# Recognition of Aeromonas dihydrofolate reductase by a minibinder

The target was dihydrofolate reductase from Aeromonas.

Target sequence: MTVRLIAAMSSEGIIGIGNDLPWSLKDDLKHFKALTMGRAVVMGSKTFDSIGQPLPGRHNIVITRTPRANGENLTFVKEPPRLADADIIGGAQIYQHYLQSGLVDELVITFVDACVASKGGGKVHFFPANFFSCFVPCFIESKFERNQGNEHSFKIVRYIRR

Starting binder sequence: GEEENIRKIEEIMKTMEKMLEKVAEENKETFREIKERLKEALYNEEKVEEVVDIVEELLKIVDSSDPMQALIFRVMTLLTEVLLYYKARQ

Co-folded model of the target and the binder:
Amino acid sequence: MTVRLIAAMSSEGIIGIGNDLPWSLKDDLKHFKALTMGRAVVMGSKTFDSIGQPLPGRHNIVITRTPRANGENLTFVKEPPRLADADIIGGAQIYQHYLQSGLVDELVITFVDACVASKGGGKVHFFPANFFSCFVPCFIESKFERNQGNEHSFKIVRYIRR
Amino acid sequence: GEEENIRKIEEIMKTMEKMLEKVAEENKETFREIKERLKEALYNEEKVEEVVDIVEELLKIVDSSDPMQALIFRVMTLLTEVLLYYKARQ
Repeated sequence: MTVRLIAAMSSEGIIGIGNDLPWSLKDDLKHFKALTMGRAVVMGSKTFDSIGQPLPGRHNIVITRTPRANGENLTFVKEPPRLADADIIGGAQIYQHYLQSGLVDELVITFVDACVASKGGGKVHFFPANFFSCFVPCFIESKFERNQGNEHSFKIVRYIRR
Repeated sequence: GEEENIRKIEEIMKTMEKMLEKVAEENKETFREIKERLKEALYNEEKVEEVVDIVEELLKIVDSSDPMQALIFRVMTLLTEVLLYYKARQ
């Protein structure tokens, strides 16, 4: 029974520019799928719209004030739920809420070896910097090299609550 | 190794010098004190536990502007690697 927060960020802490991810990392997506399969995933409406459809094999919980119809493995809620077993997958406001709540047990952070601040193309979205005051790094879970499927090298780090 | 870890600590200190240029004048002396305390903690494996508390103090005196946020995250990314280096040696 674990609440995890899962994010990928540039060396600058950037998680998105405009409505897009500033990279394509095939092995990070595979890791994310393996990590989250069969679990509840909690996200904001902008993140859901960016994905375009519910993540298969997971219970999708989307936080929005706009009324929307539920579906199979898809639930829209007006307030962030308090769950004992869930993965928080973004965006920035949702991360901020759950980090402040004290409910998150672990962070799974992908650190992408890219600097993307100068790309332009929209508003820059940062991961909340205050996570470092509540979580300590535990181990490097995986390392991946740049290749045909990964635009950049990256490492995945597990953090636990201090 | 140890040489790589020292280079990361040096990069942290250089990044904090860039941050100092952007810190409000009334907070510059406090920032310098925080920077020196962080340096001492990073070069002394026995004091590395203090790093998280020192960063918490740092975050109270820096602004949320995009340039500052990018510098903060550069420091935090490097701190993560330094902390993991010391943890692996235990």

All structures and outcomes here were computed, and none was measured in an assay.

## Along the binder's fourth helix

The first design carried F73H. The binder's Phe73 had rested against the target's Met9, Glu12, Gly13, Phe127, Ala129 and Phe131. Predicted engagement of the target intensified, and this variant became the baseline. His73 gave up Met9 and Phe131 but formed a hydrogen bond to the backbone of Phe127. Nearby, the binder's Thr77 reached the target's Phe111, and its Leu84 reached Val157. Histidine probably suited this site because it kept a flat ring while offering a polar partner to the loop backbone.

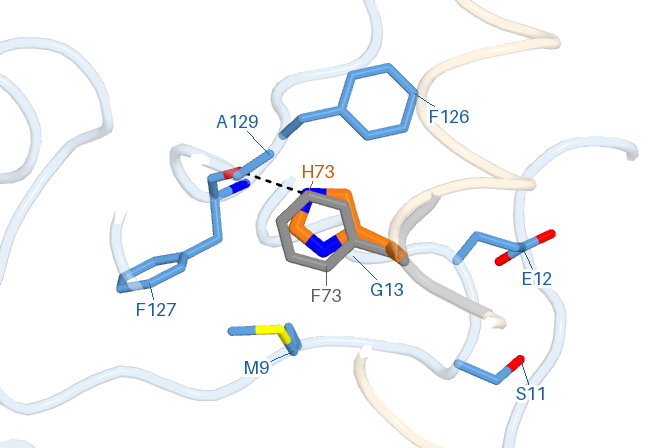
F73H near the target's Glu12, Gly13, Phe127 and Ala129, with the old side chain gray, the new one orange and target residues blue. Each close-up shows one of several predicted models, with close polar atoms joined by dashes; only those that persist from model to model count as bonds in the text.

The next design combined L83E/K87I. The binder's Leu83 had touched the target's Phe132 and Pro137, and Lys87 had touched Cys138. The change sharply decreased predicted affinity and was discarded. Glu83 formed a salt bridge with the target's Arg162 but left Phe132, while Ile87 only grazed Pro137 and Cys138. The binder's third helix also lost its contacts with Arg162, including the Asp53 salt bridge. Glu83 may have competed for that arginine at the expense of nonpolar packing, though neither replacement was tested alone.

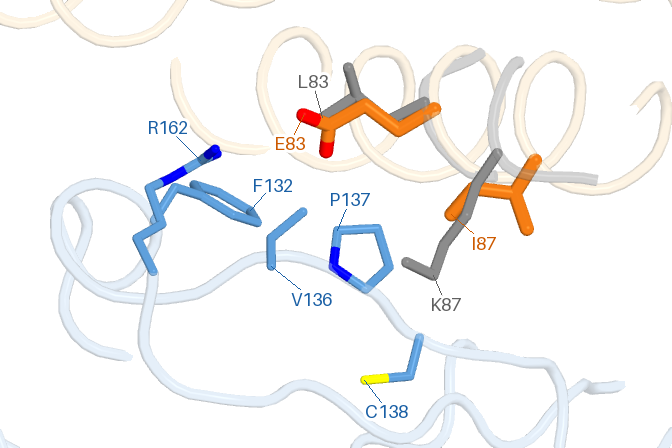
L83E/K87I beside the target's Phe132, Pro137, Cys138 and Arg162.

L79F replaced a binder leucine that lay against the target's Phe132. With it, binding was expected to be looser, and the baseline stood. Phe79 still met Phe132, and the binder's Leu59 gained the target's Asn130, but the binder's Met76 lost Ala129 and Phe131. The larger ring may have disturbed the fit of its neighbor.

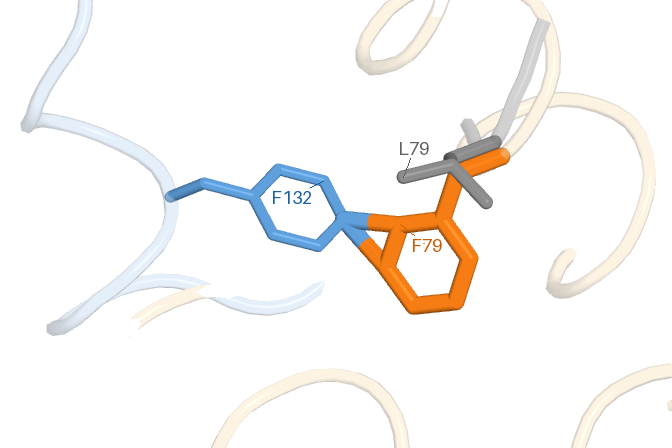
L79F beside the target's Phe132.

H73K removed the binder histidine that touched the target's Glu12, Gly13 and Ala129 and hydrogen-bonded to Phe127. All told, the variant was predicted to bind far more weakly, so His73 stayed. No reliable bound arrangement emerged. Lysine might seem a natural partner for Glu12, but the site apparently preferred a compact ring, which both phenylalanine and histidine supplied, to a flexible charged chain.

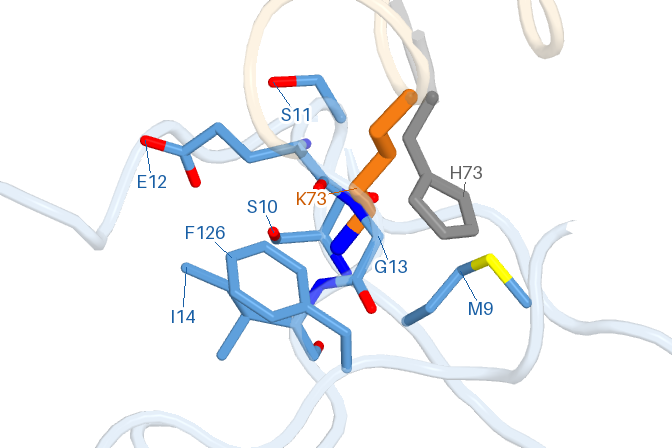
H73K laid onto the baseline's pose, near the target's Met9, Glu12, Gly13 and Phe126.

In M76L/T77K, the outgoing Met76 had contacted the target's Ala129, Phe131 and Phe132, and Thr77 had contacted Phe111. The modelled effect was a tighter hold, and both replacements joined His73 in the baseline. Leu76 kept the methionine's partners. Lys77 retained Phe111, added Ser11 and formed a salt bridge with the target's Asp113. A lysine can lay its hydrocarbon stem on an aromatic ring while its tip reaches a carboxylate. That was a plausible source of the gain, but the less flexible leucine could also have contributed.

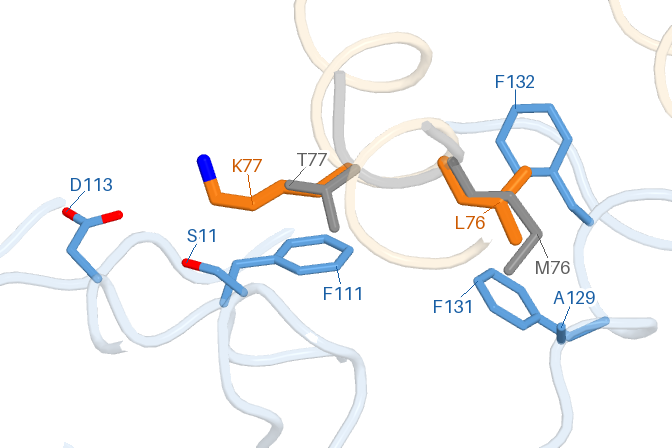
M76L/T77K among the target's Ser11, Phe111, Asp113, Phe131 and Phe132.

## The rim of the interface

D66Y/K87R altered opposite ends of the fourth helix, where the binder's Asp66 had touched the target's Phe126 and Lys87 had touched Cys138. Computed engagement persisted essentially unchanged, and the pair was not adopted. Tyr66 spread over Ile14, Val124 and Phe126 and hydrogen-bonded to Glu12, while Arg87 bonded to the backbone of Cys138. The binder's His73 shifted its packing from Phe127 to Phe126. The added contacts brought no net benefit, perhaps because polar groups at an exposed edge are already well served by water.

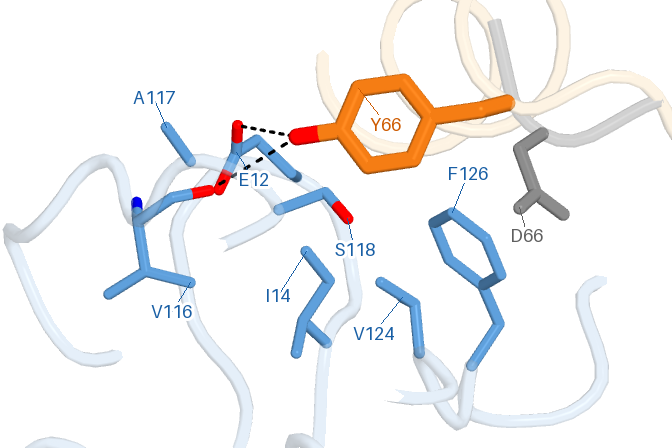
D66Y near the target's Glu12, Ile14, Val124 and Phe126.

V52N/L84I came next. The binder's Val52 had met the target's Phe132, Ser133 and Arg162, and Leu84 had covered the strand from Pro137 to Ile140, along with Val157. The change did not appreciably alter predicted affinity, so the baseline was kept. Asn52 lost Ser133 but hydrogen-bonded to the backbones of Phe132 and Phe135, and Ile84 held the strand while losing Val157. Either the gains and losses offset each other, or both were small.

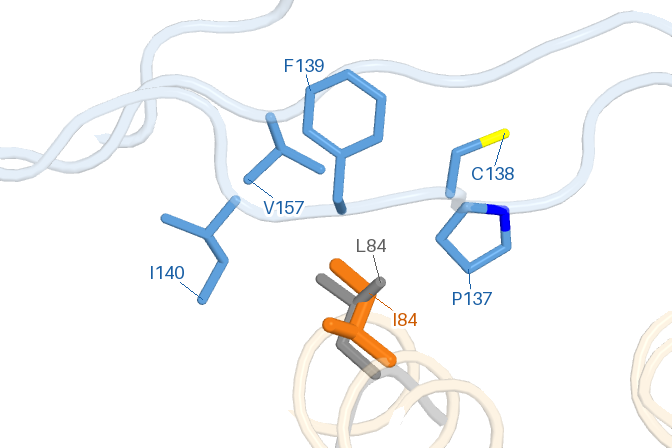
L84I against the target's Pro137, Cys138, Phe139, Ile140 and Val157.

V52I/D53Y changed the same valine together with the binder's Asp53, which had formed a salt bridge with the target's Arg162. Binding was expected to hold steady, and neither replacement was carried forward. Ile52 kept Ser133 and Arg162 but not Phe132, while Tyr53 lay against Arg162 and hydrogen-bonded to it. The arginine thus seemed to accept a polar aromatic partner in place of a charged one.

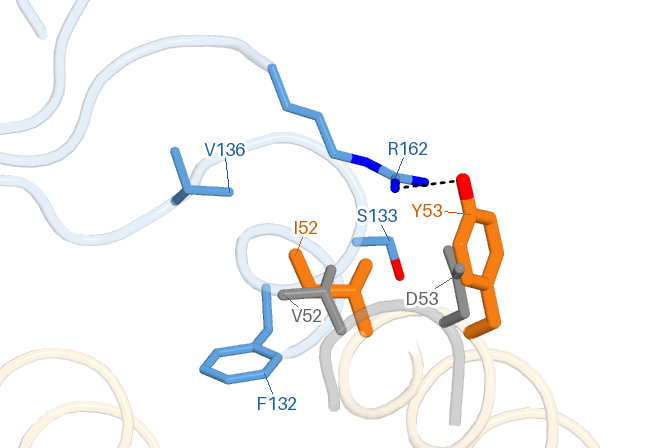
V52I/D53Y near the target's Phe132, Ser133 and Arg162.

## Around the target's Phe132 and Tyr159

T80I replaced a binder threonine that nestled against the target's Pro137 and Tyr159 and hydrogen-bonded to the tyrosine. Overall, the variant was predicted to bind much more weakly and was dropped. It could not be placed on the target with confidence. Isoleucine shares threonine's branched shape but is larger and lacks the hydroxyl, so the likely causes were a lost hydrogen bond, crowding, or both.

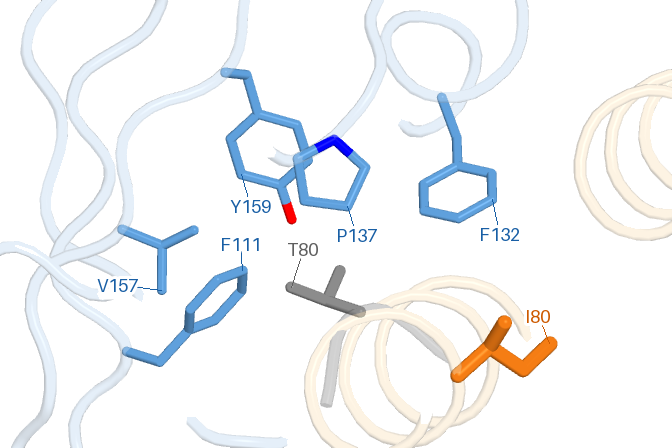
T80I laid onto the baseline's pose, near the target's Phe111, Phe132, Pro137 and Tyr159.

L76W/L79V enlarged one binder side chain and shortened another. Leu76 had touched the target's Ala129, Phe131 and Phe132, and Leu79 had touched Phe132. The modelled hold was neither tighter nor looser, leaving the baseline in place. Trp76 reached Met9, Leu107, Phe111 and Tyr159 while keeping Phe132, but Val79 made no lasting contact. The binder's Ile72 and His73 picked up Phe132, as Val52 and Val55 lost it and Leu59 lost Ala129. The tryptophan's reach may have compensated for packing surrendered elsewhere.

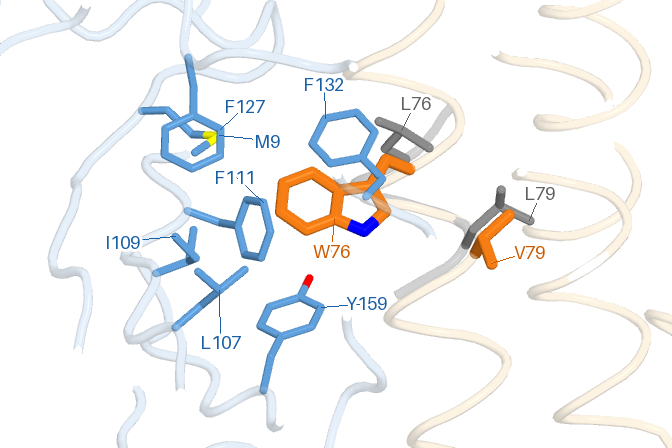
L76W/L79V among the target's Met9, Leu107, Phe111, Phe132 and Tyr159.

L59F/L83H put rings in place of the binder's Leu59, which had touched the target's Ala129, and Leu83, which in this baseline touched only Pro137. Predicted engagement stayed about the same, and the pair was set aside. Phe59 kept Ala129, and His83 lay against Val136 and Pro137. The binder's Val51 gained Phe132 and Glu56 hydrogen-bonded to Ser133, but the Asp53 salt bridge and the contact of Leu76 with Phe131 disappeared. Both sites appeared to have room for a ring, at least in this combination.

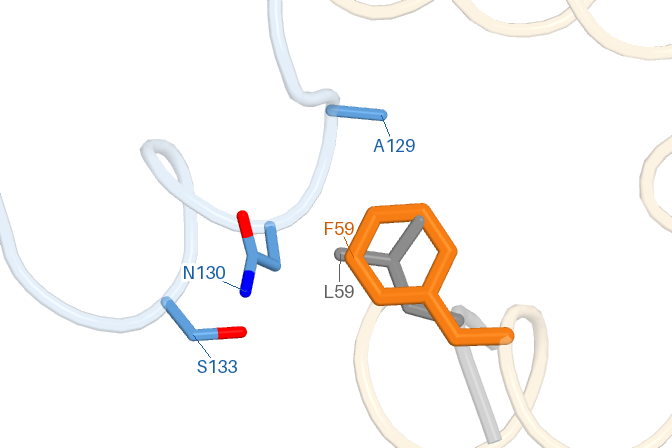
L59F near the target's Ala129, Asn130 and Ser133.

T80N/L83Y returned to the binder's Thr80, the hydrogen-bond partner of the target's Tyr159, and to Leu83 on Pro137. The change greatly decreased computed affinity and was rejected. Asn80 touched Phe132, Pro137 and Tyr159 without making the hydrogen bond, and Tyr83 touched Val136 and Pro137. The binder's Val52, Leu76 and Leu84 lost Phe132, Phe131 and Val157, respectively. Given the result with T80I, losing the threonine was the likelier cause, although Tyr83 could not be excluded.

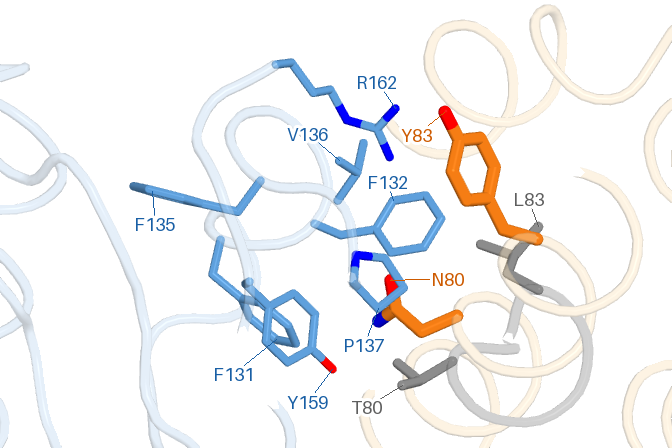
T80N/L83Y near the target's Phe132, Val136, Pro137 and Tyr159.

## The second and third helices and their neighbors

K35Y changed a lysine in the binder's second helix that had no persistent contact with the target. Binding was expected to remain steady, and Lys35 was retained. Tyr35 likewise stayed clear of the target, which probably explained the lack of effect.

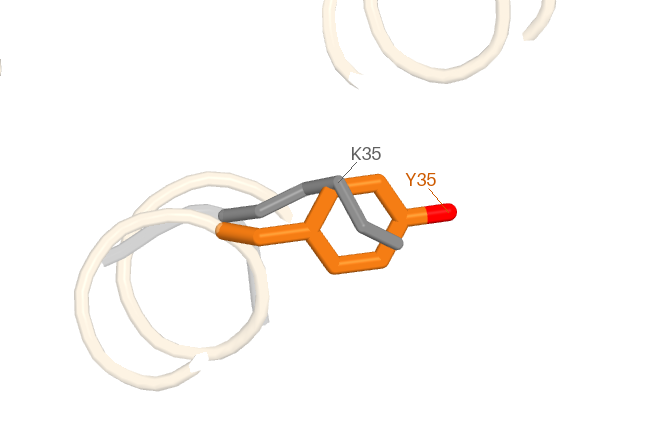
K35Y, with no target residue close enough to be drawn.

E56D/D66N made conservative replacements at the binder's Glu56, which had touched the target's Ser133, and Asp66, which had touched Phe126. On balance, the variant was predicted to bind no differently, and the baseline remained. Asp56 added a hydrogen bond to Ser133, and Asn66 stayed on Phe126. As with Tyr66 earlier, the negative charge at position 66 seemed dispensable.

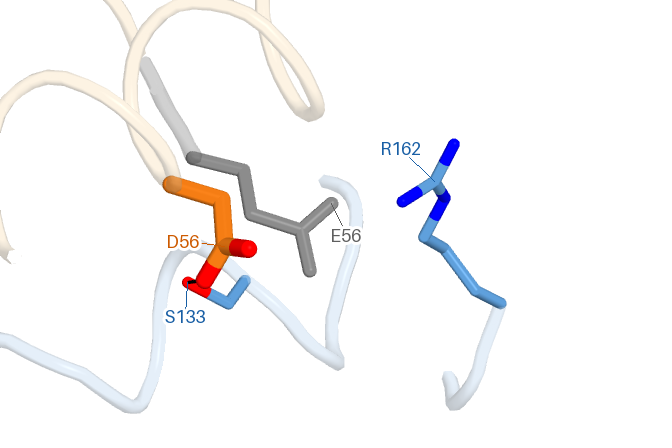
E56D near the target's Ser133 and Arg162.

L79M again changed the binder leucine that rested on the target's Phe132. The modelled hold became looser, and Leu79 was kept. Met79 had no stable contact with the target, and the salt bridge from the binder's Lys77 to Asp113 was lost. Since phenylalanine had also fared worse, leucine's shape probably mattered more than nonpolar character alone. Valine had been tolerated, but only alongside Trp76.

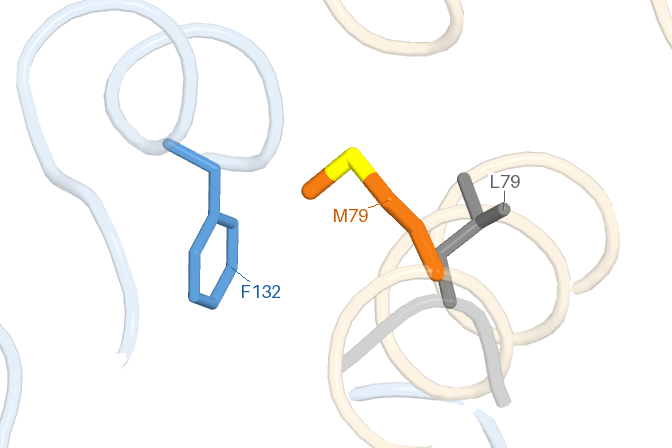
L79M beside the target's Phe132.

## What the target asked of a binder

The best design overall carried F73H/M76L/T77K. It had a confidently modelled interface and was predicted to bind far better than the starting design.

Final binder sequence: GEEENIRKIEEIMKTMEKMLEKVAEENKETFREIKERLKEALYNEEKVEEVVDIVEELLKIVDSSDPMQALIHRVLKLLTEVLLYYKARQ

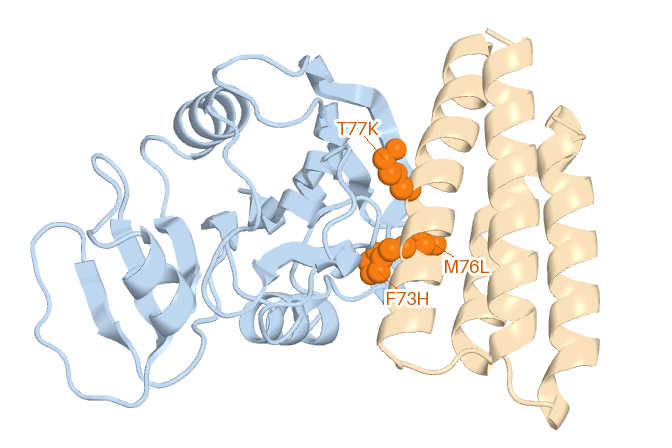
The final complex, with the target pale blue, the binder pale orange and side chains that differ from the start shown as orange spheres.

The predictions favored an interface carried by the binder's fourth helix, with polar groups placed precisely among nonpolar contacts. Position 73 did best with histidine, a ring able to bond to the target's Phe127 backbone. Position 80 called for threonine, small and hydrogen-bonded to Tyr159. Leucine at 76, against Phe131 and Phe132, was favored together with lysine at 77, which spanned Phe111 and Asp113. Leucine also suited position 79 on Phe132, and leucines at 83 and 84 covered the strand around Pro137.

The predictions argued against lysine at 73, isoleucine at 80, and phenylalanine or methionine at 79, as well as the pairs L83E/K87I and T80N/L83Y. Binder positions 52, 53, 56, 59 and 66 accepted varied side chains in the combinations tried, but extra hydrogen bonds and bulk at this rim brought no predicted gain.